# Design review: a minibinder against a Candida cell wall protein

The surface covered by this binder combined exposed hydrophobic side chains on several strands, an adjoining acidic loop and a helical stretch near the N-terminus. It belonged to the hyphally-regulated cell wall protein N-terminal domain-containing protein from Candida, of which the sequence below may be a single domain. All structures and binding outcomes were computational estimates, and none was measured.

Target sequence: MQLFQYISIIAFAAQTLAAKTRYQFFAKSEYDEINGHGLTFLPEGDAIDYFFVQNDGSTPASILTYNDEQQEFYFQVTPNLKLGLTKGGDILSLSLGTPLKADIGEDGIVTFDGSDKLHAVSHLHISNTGDNYAVIVGNFKGGFPFTIEAKEYTK

Starting binder, 88 residues: DEEEDESAKRILIQLLDLLIYAVKQGNVEKAIIVLEDFIEFFKEGGDEDDDGILESFKEMYEEFYEYYPNVDYEEIYEKVKRALKKIQ

Predicted complex (target, then binder):
Amino acid sequence: MQLFQYISIIAFAAQTLAAKTRYQFFAKSEYDEINGHGLTFLPEGDAIDYFFVQNDGSTPASILTYNDEQQEFYFQVTPNLKLGLTKGGDILSLSLGTPLKADIGEDGIVTFDGSDKLHAVSHLHISNTGDNYAVIVGNFKGGFPFTIEAKEYTK
Amino acid sequence: DEEEDESAKRILIQLLDLLIYAVKQGNVEKAIIVLEDFIEFFKEGGDEDDDGILESFKEMYEEFYEYYPNVDYEEIYEKVKRALKKIQ
Repeated sequence: MQLFQYISIIAFAAQTLAAKTRYQFFAKSEYDEINGHGLTFLPEGDAIDYFFVQNDGSTPASILTYNDEQQEFYFQVTPNLKLGLTKGGDILSLSLGTPLKADIGEDGIVTFDGSDKLHAVSHLHISNTGDNYAVIVGNFKGGFPFTIEAKEYTK
Repeated sequence: DEEEDESAKRILIQLLDLLIYAVKQGNVEKAIIVLEDFIEFFKEGGDEDDDGILESFKEMYEEFYEYYPNVDYEEIYEKVKRALKKIQ
């Protein structure tokens, strides 16, 4: 019985997303630990999701929608509810706050406010990190520097 | 099929988190939007699933609308969240 409710929600969500350009994020790095690995986001409470570079390169990346007029990435939860891609402190996240201005270059490299600098960092005290890496926006002492390559997701 | 189920569970968890947050902030307008979207999601399938879930969300919506701020929405919401996690 509960599975039928999930199926209805999937159909509703898929209908909502069909009219938008969608992307998956992958790390582009000189470090084999993360190069080519997908980024995911997970709820952490208080309407905030954090991004993680997956330690396992075969883990599917999460799907984001891009609004090229506003230059913003977001996760469309329902037709009326979305979480914008932003940063909390320096941690790449989704929230109800003001999204970062983002550009996708011709090479697929994403910049936030004109910068492509990111770091994959382990051992931050945020839940659901596991063996995965949190994402710090900008300069950071430590971790693995990387850039995000956005790849268009097609149905 | 299992990927679609996992995606649906992901969205449900996100909606529940948004509902809890709206309730904690006293944001009635946001809570109502979340509840309306839950009800809309389930309306096509609600008649086949004897669906304590859909009816619970309708009850929460009516209590928000009629009795705000004196309704214990967080208690009801946490019961629904626990039930959804058990499906995982």

In the starting model, the binder's first helix ran across the strands, with Arg10 hydrogen bonding to the backbone of target Phe41 and Asp17 to that of target Asp46 and Ala47. Its second helix covered target Thr78, Asn80 and Leu81. Each variant was made from the current lead, initially this design, and every substitution refers to the binder.

## Ile11 to Val and Gly45 to Ser

Assessed with Ile11 to Val and Gly45 to Ser, the binder was predicted to perform like the starting design. On helix 1, Ile11 had grazed target Phe75 and Val77, while the shorter valine grazed only Val77. Ser45 lost the backbone hydrogen bond that glycine had made to target Gln5, and the pose shifted. Neither substitution was kept.

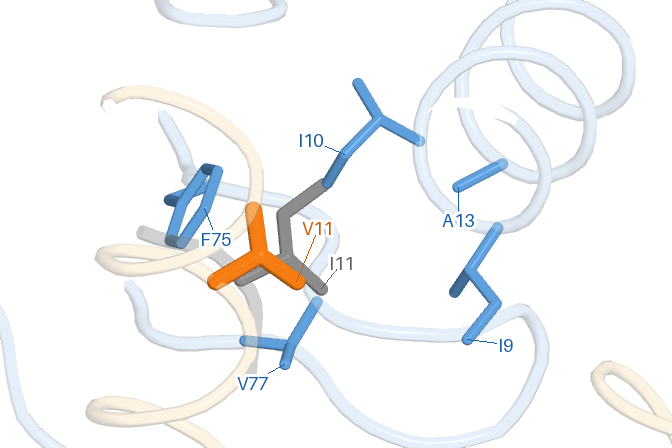
Ile11 to Val, with the old side chain gray, the new one orange, and target residues including Phe75 and Val77 blue. These views use one predicted model apiece and draw its polar contacts as dashes; the text goes by what most predictions agree on, which may be fewer bonds.

## Lys30 to Phe and Glu36 to Lys

Against the current lead, Lys30 to Phe with Glu36 to Lys won on predicted binding. On helix 2, Lys30 had only brushed target Leu81, whereas phenylalanine rested against both Leu81 and Leu96. The pose shifted, and binder Glu4 gained a salt bridge to target Arg22. Since position 36 had no lasting contact either way, covering the leucines with a nonpolar ring seemed the likelier cause, though it was not isolated. Both substitutions were carried forward.

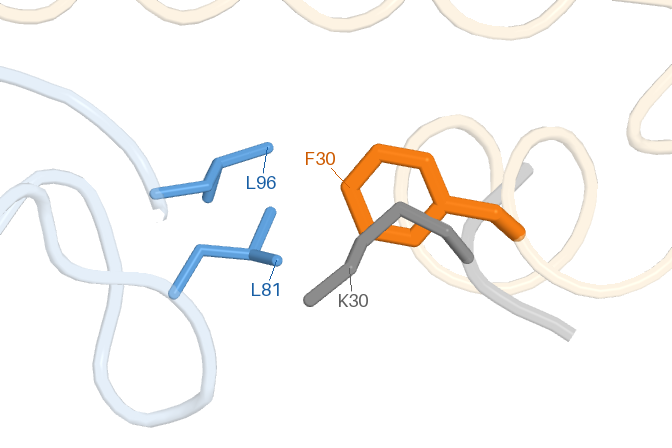
Lys30 to Phe beside target Leu81 and Leu96.

## Gln14 to Ile and Glu44 to Leu

Once Gln14 to Ile and Glu44 to Leu were in the sequence, predicted affinity was higher. Gln14, on helix 1, had hydrogen bonded to target Asp49 while lying among target Phe75, Val77 and Leu83. Isoleucine gave up the bond, kept those neighbours and added target Phe41, suggesting that this largely hydrophobic site preferred a nonpolar occupant. Leu44 lost the glutamate's faint contact with target Ile9. The pair joined the current lead.

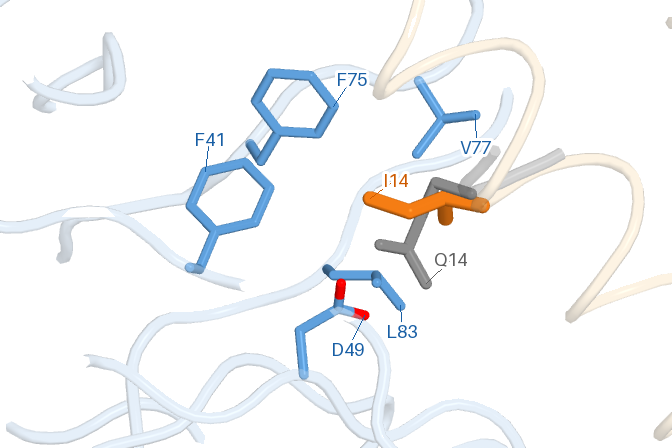
Gln14 to Ile among target Phe41, Asp49, Phe75, Val77 and Leu83.

## Asp1 to Lys and Glu48 to Gln

Carrying Asp1 to Lys and Glu48 to Gln, the modelled complex appeared less stable than that of the current lead. The terminal Asp1 had formed a salt bridge with target Lys155; lysine found no steady partner, perhaps because like charges repelled. In a binder loop, Gln48 gained a hydrogen bond to target Tyr6, while binder Leu12 lost contact with that tyrosine. The variant was set aside.

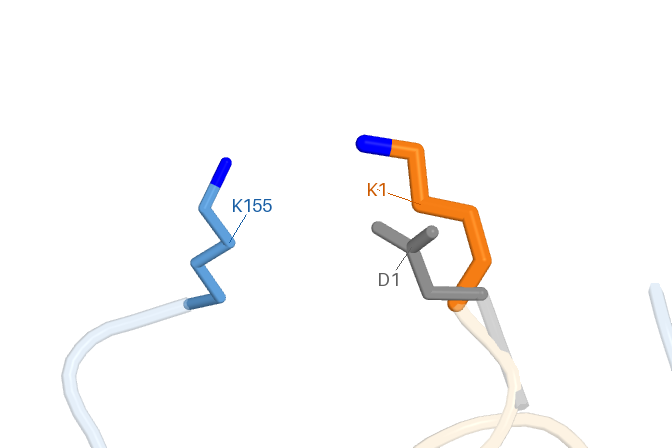
Asp1 to Lys near target Lys155.

## Arg10 to Phe and Phe30 to Leu

With Arg10 to Phe and Phe30 to Leu, computed affinity fell. Phe10 lay against target Phe41 and Pro43 but could not replace arginine's hydrogen bond to the Phe41 backbone. Leu30 only skimmed target Leu81 and Leu96, which the larger ring had covered, and the pose shifted. Either loss could have mattered, and the current lead stood.

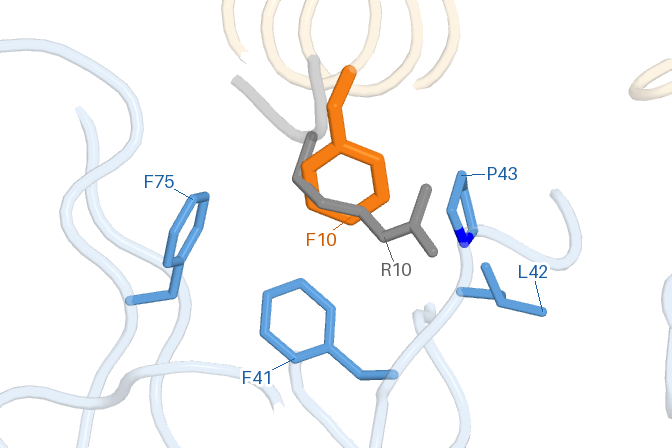
Arg10 to Phe with target Phe41, Leu42, Pro43 and Phe75.

## Ile33 to Leu and Ala83 to Leu

Ile33 to Leu with Ala83 to Leu was predicted to make the binder more potent at binding than the current lead. On helix 2, a marginal contact from Ile33 to target Leu81 became full packing, plausibly because leucine branches farther from the backbone. Binder position 83, on helix 4, stayed off the interface. Elsewhere, binder Phe41 reached target Ile10, and binder Asp47 hydrogen bonded to target Tyr6. Both substitutions were retained.

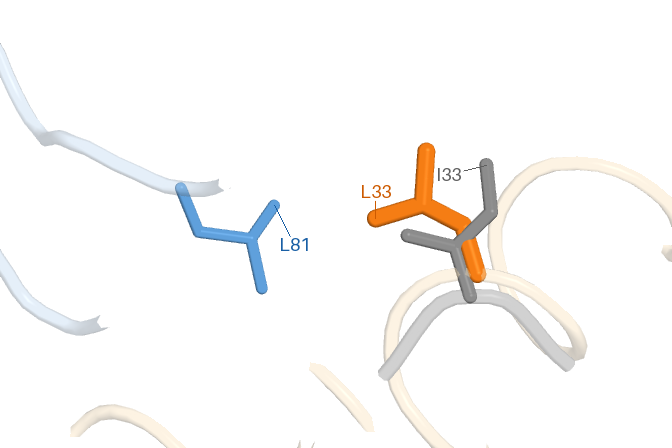
Ile33 to Leu beside target Leu81.

## Ala8 to Ile and Tyr67 to Leu

Assessed with Ala8 to Ile and Tyr67 to Leu, the binder was predicted to underperform the current lead by a wide margin. Ala8 had nestled against Ile7, Ile10 and Ala11 of the target helix. Isoleucine lost the Ile10 contact, so its bulk may have disturbed a close fit between helices. Leu67, on helix 3, still met target Pro43, although without the aromatic face that often suits proline. Both were discarded.

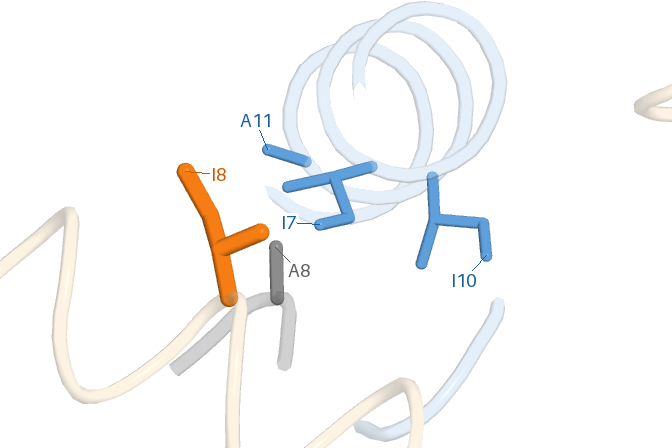
Ala8 to Ile against target Ile7, Ile10 and Ala11.

## Leu18 to Ile and Ala31 to Ile

Against the current lead, Leu18 to Ile with Ala31 to Ile lost heavily on predicted binding. Position 18, on helix 1, exchanged target Leu96 for Ala47, Leu81 and Leu83, while the binder's N-terminal end lost contacts with target Tyr153 and Gln15. Position 31 engaged the target in neither form. The local contacts did not explain so large a drop; crowding within the binder was one possibility. The pair was dropped.

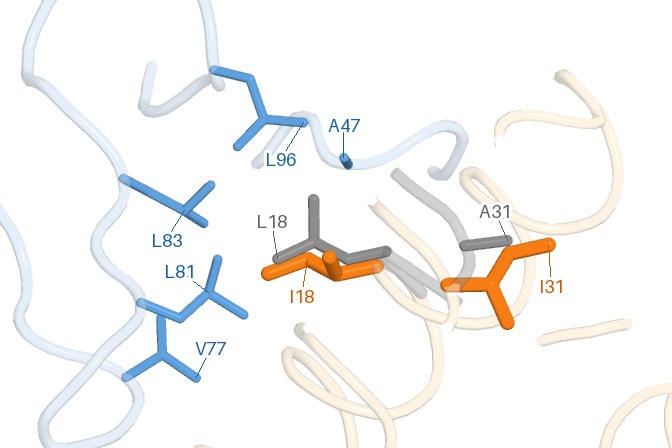
Leu18 to Ile and Ala31 to Ile with target Ala47, Val77, Leu81, Leu83 and Leu96.

## Ile13 to Thr and Tyr68 to Gly

Once Ile13 to Thr and Tyr68 to Gly were introduced, expected affinity was lower. Threonine kept the helix 1 contact with target Pro43 but offered less nonpolar surface. Position 68 had no stable target contact, though glycine may have loosened its loop. The pose moved, and contacts with target Tyr153 and Gln15 were again lost. The current lead was unchanged.

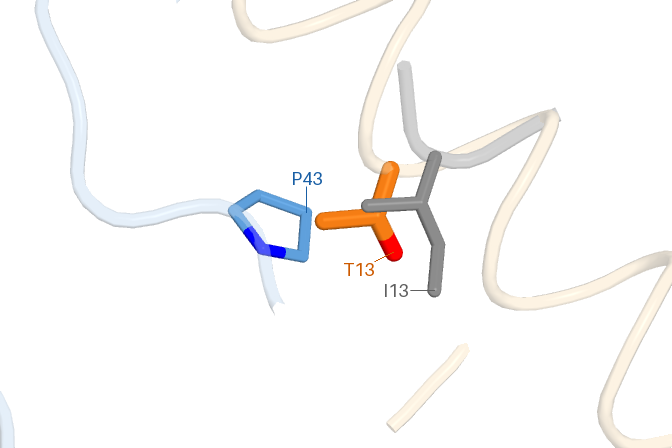
Ile13 to Thr beside target Pro43.

## Asp1 to Ser and Glu78 to Lys

Carrying Asp1 to Ser and Glu78 to Lys, the modelled complex appeared about as stable as that of the current lead. By this stage Asp1 hydrogen bonded to target Tyr153, and serine did the same, implying that a negative charge was dispensable there. Binder position 78, on helix 4, remained out of contact. Neither was adopted.

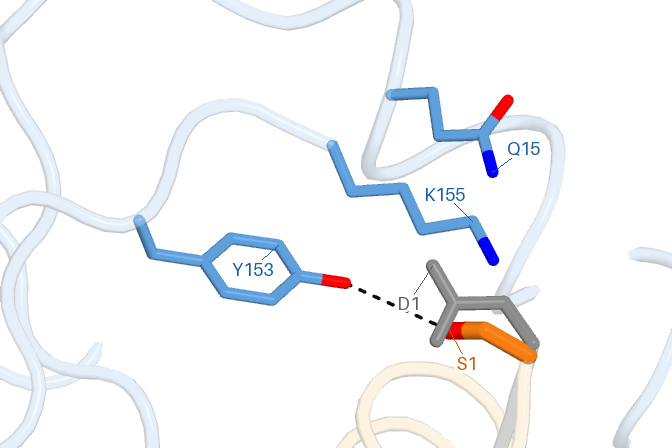
Asp1 to Ser with target Gln15, Tyr153 and Lys155.

## Phe64 to Ser and Pro69 to Tyr

With Phe64 to Ser and Pro69 to Tyr, predicted affinity fell sharply. Phe64, on helix 3, had covered target Leu3, which the small polar serine no longer reached. Tyr69 lost proline's glancing contact with target Glu44, and binder Ile14 parted from target Phe41. Lost hydrophobic packing and a less rigid loop were both plausible causes. The variant was rejected.

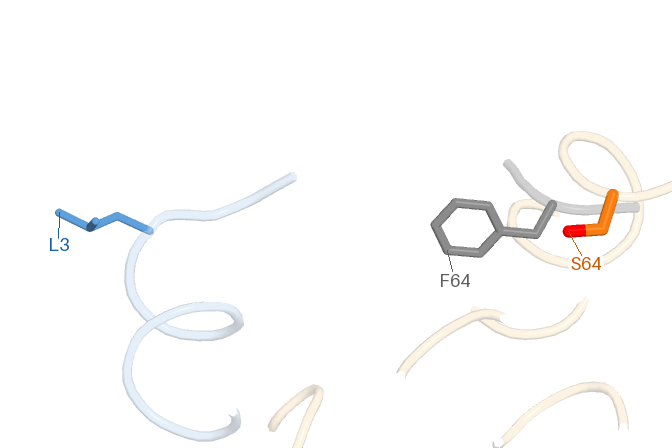
Phe64 to Ser near target Leu3.

## Glu4 to Arg and Lys9 to Arg

Glu4 to Arg with Lys9 to Arg was predicted to leave the binder about as potent at binding as the current lead. Early in helix 1, Arg4 gave up the salt bridge to target Arg22 and packing against target Tyr153, but a new hydrogen bond to target Gln15 may have compensated. Arg9 brushed target Ile7 just as lysine had. The current lead stayed in place.

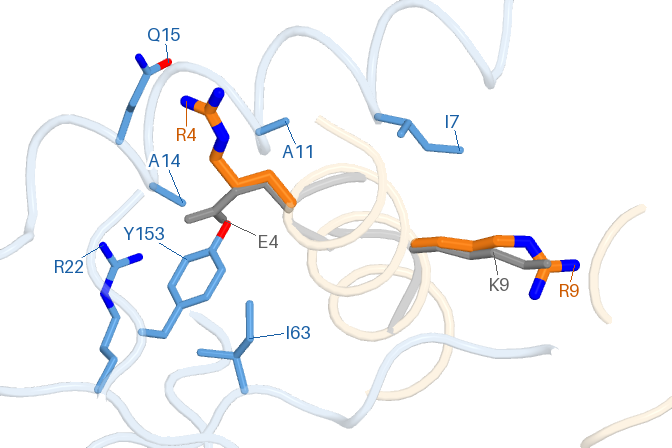
Glu4 to Arg and Lys9 to Arg with target residues including Ile7, Gln15, Arg22 and Tyr153.

## Ile13 to Leu and Leu33 to Tyr

Assessed with Ile13 to Leu and Leu33 to Tyr, the binder was predicted to fall far short of the current lead. Leu13 still met target Pro43. Tyr33 kept target Leu81 and added a hydrogen bond to the backbone of target Asn80, but binder Asp37 stopped packing against that asparagine. The ring may have displaced its neighbour, although the altered shape at position 13 could also have contributed. Neither was kept.

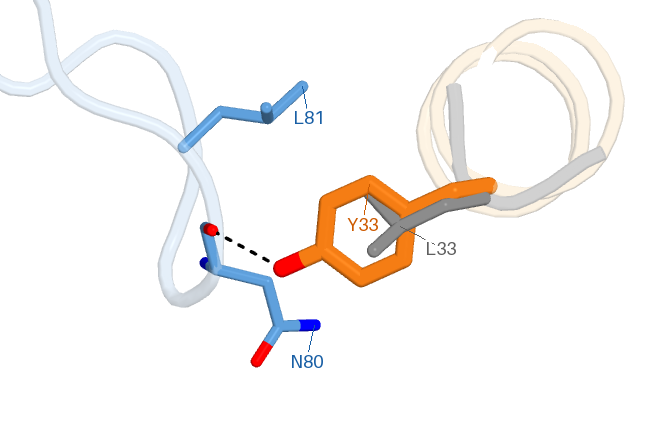
Leu33 to Tyr beside target Asn80 and Leu81.

## Phe30 to Leu and Leu33 to Phe

Against the current lead, Phe30 to Leu with Leu33 to Phe lost on computed binding. Leu30 let go of target Leu81 and Leu96. Phe33 reached target Asn80 as well as Leu81, but binder Asp37 and Val34 lost their respective packing against those residues. Moving the ring one turn along helix 2 apparently did not replace its coverage at position 30, and the swap was abandoned.

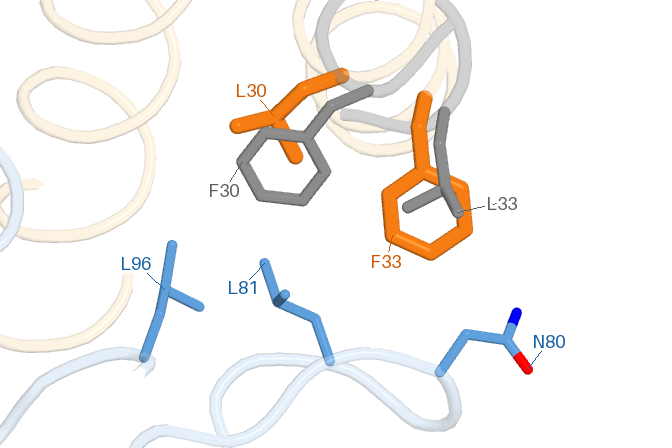
Leu33 to Phe and Phe30 to Leu with target Asn80, Leu81 and Leu96.

## Ser7 to Gln and Arg10 to Pro

Once Ser7 to Gln and Arg10 to Pro were in place, predicted affinity was much lower. Gln7 settled against target Ile63, which serine had only grazed. Pro10 still touched target Phe41 but lost the hydrogen bond to its backbone and the contact with target Phe75. Lacking an amide hydrogen, proline may also have destabilized helix 1. The pair was not carried forward.

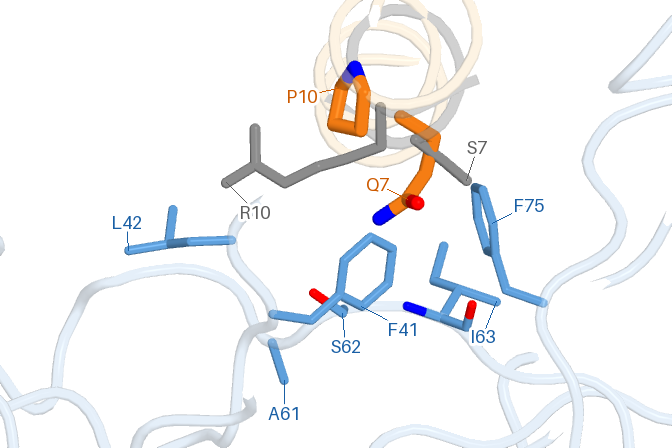
Arg10 to Pro and Ser7 to Gln with target residues including Phe41, Ile63 and Phe75.

## Leu33 to Phe and Val34 to Ile

Carrying Leu33 to Phe and Val34 to Ile, the modelled complex appeared less stable than that of the current lead. Phe33 again spanned target Asn80 and Leu81, while Ile34 kept only a trace of valine's contact with Leu81 and binder Asp37 lost its own. Larger side chains may have overcrowded this face of helix 2. Both were set aside.

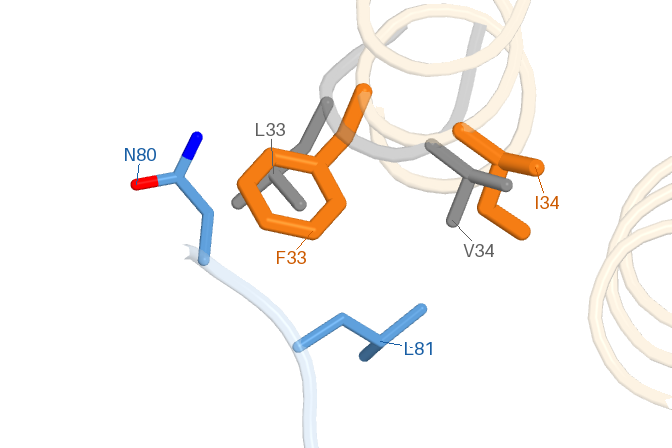
Leu33 to Phe and Val34 to Ile beside target Asn80 and Leu81.

## Lys9 to Pro and Phe42 to Met

With Lys9 to Pro and Phe42 to Met, computed affinity dropped steeply. Pro9 lost only a slight contact with target Ile7, but it placed a helix breaker within helix 1. On helix 2, Met42 did not reproduce phenylalanine's packing against target Tyr6. The pose shifted, and the possible effects on folding and packing could not be separated. The current lead stood.

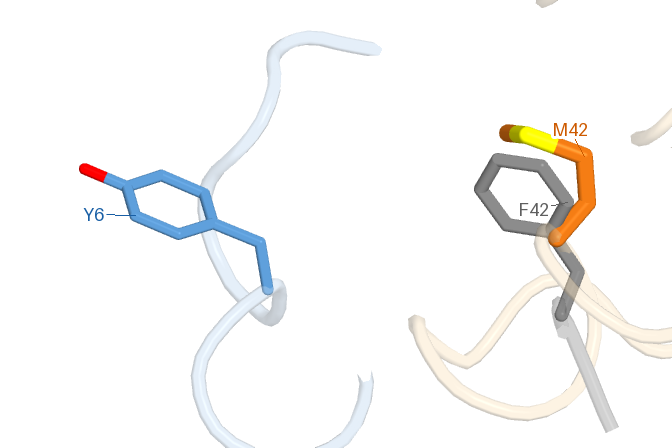
Phe42 to Met near target Tyr6.

## Glu3 to Lys and Glu4 to Met

Glu3 to Lys with Glu4 to Met was predicted to render the binder far less potent at binding than the current lead. Glu3 had rested against target Pro60 and Tyr153, whereas lysine scarcely reached Pro60. Met4 lost target Gln15, Arg22 and Tyr153. Because arginine had been tolerated at position 4, wider detachment of this end of helix 1 seemed a better explanation than the missing salt bridge alone. Neither was retained.

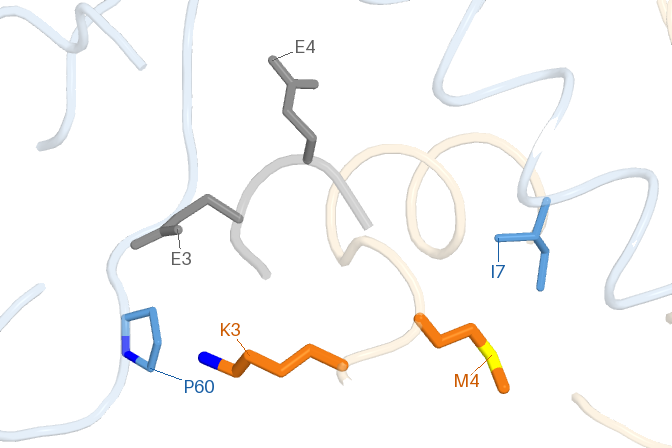
Glu4 to Met and Glu3 to Lys with target Ile7 and Pro60, the old binder laid onto the new pose.

## The resulting design

The best design overall combined Gln14 to Ile, Lys30 to Phe, Ile33 to Leu, Glu36 to Lys, Glu44 to Leu and Ala83 to Leu. It was predicted to bind far better than the start, with a confidently modelled interface.

Final binder: DEEEDESAKRILIILLDLLIYAVKQGNVEFAILVLKDFIEFFKLGGDEDDDGILESFKEMYEEFYEYYPNVDYEEIYEKVKRLLKKIQ

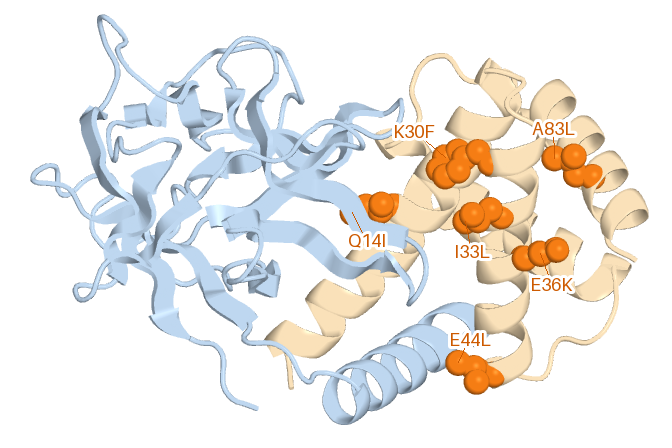
The whole final complex, with the target pale blue, the binder pale orange and side chains that differ from the start as orange spheres.

## What the target wants from a binder

The predictions favored nonpolar coverage of the target's strands: binder Ile14 among target Phe41, Phe75, Val77 and Leu83, binder Phe30 across target Leu81 and Leu96, and a medium-sized Leu33 against target Leu81. Substitutions always came in pairs, so these individual preferences remained inferences.

Polar contacts bordered that patch. The favored model bonded binder Arg10 to the backbone of target Phe41, binder Asp17 to the acidic loop's backbone, and binder Asp37 to target Thr78 and Asn80, though neither aspartate was varied. Along the target helix, it kept a small Ala8 and aromatic Phe42 and Phe64 on the binder, while binder Ile13 and Tyr67 met target Pro43. Near the binder's N-terminus it retained Glu3, and positions 1 and 4 accepted alternatives that still hydrogen bonded to the target.

The predictions disfavored variants with proline inside helix 1, aromatic rings at binder position 33, leucine at 30, extra bulk at 8, or lysine at 1 or 3. They also cautioned against trusting a newly gained contact, since several weaker models added one while giving up packing elsewhere.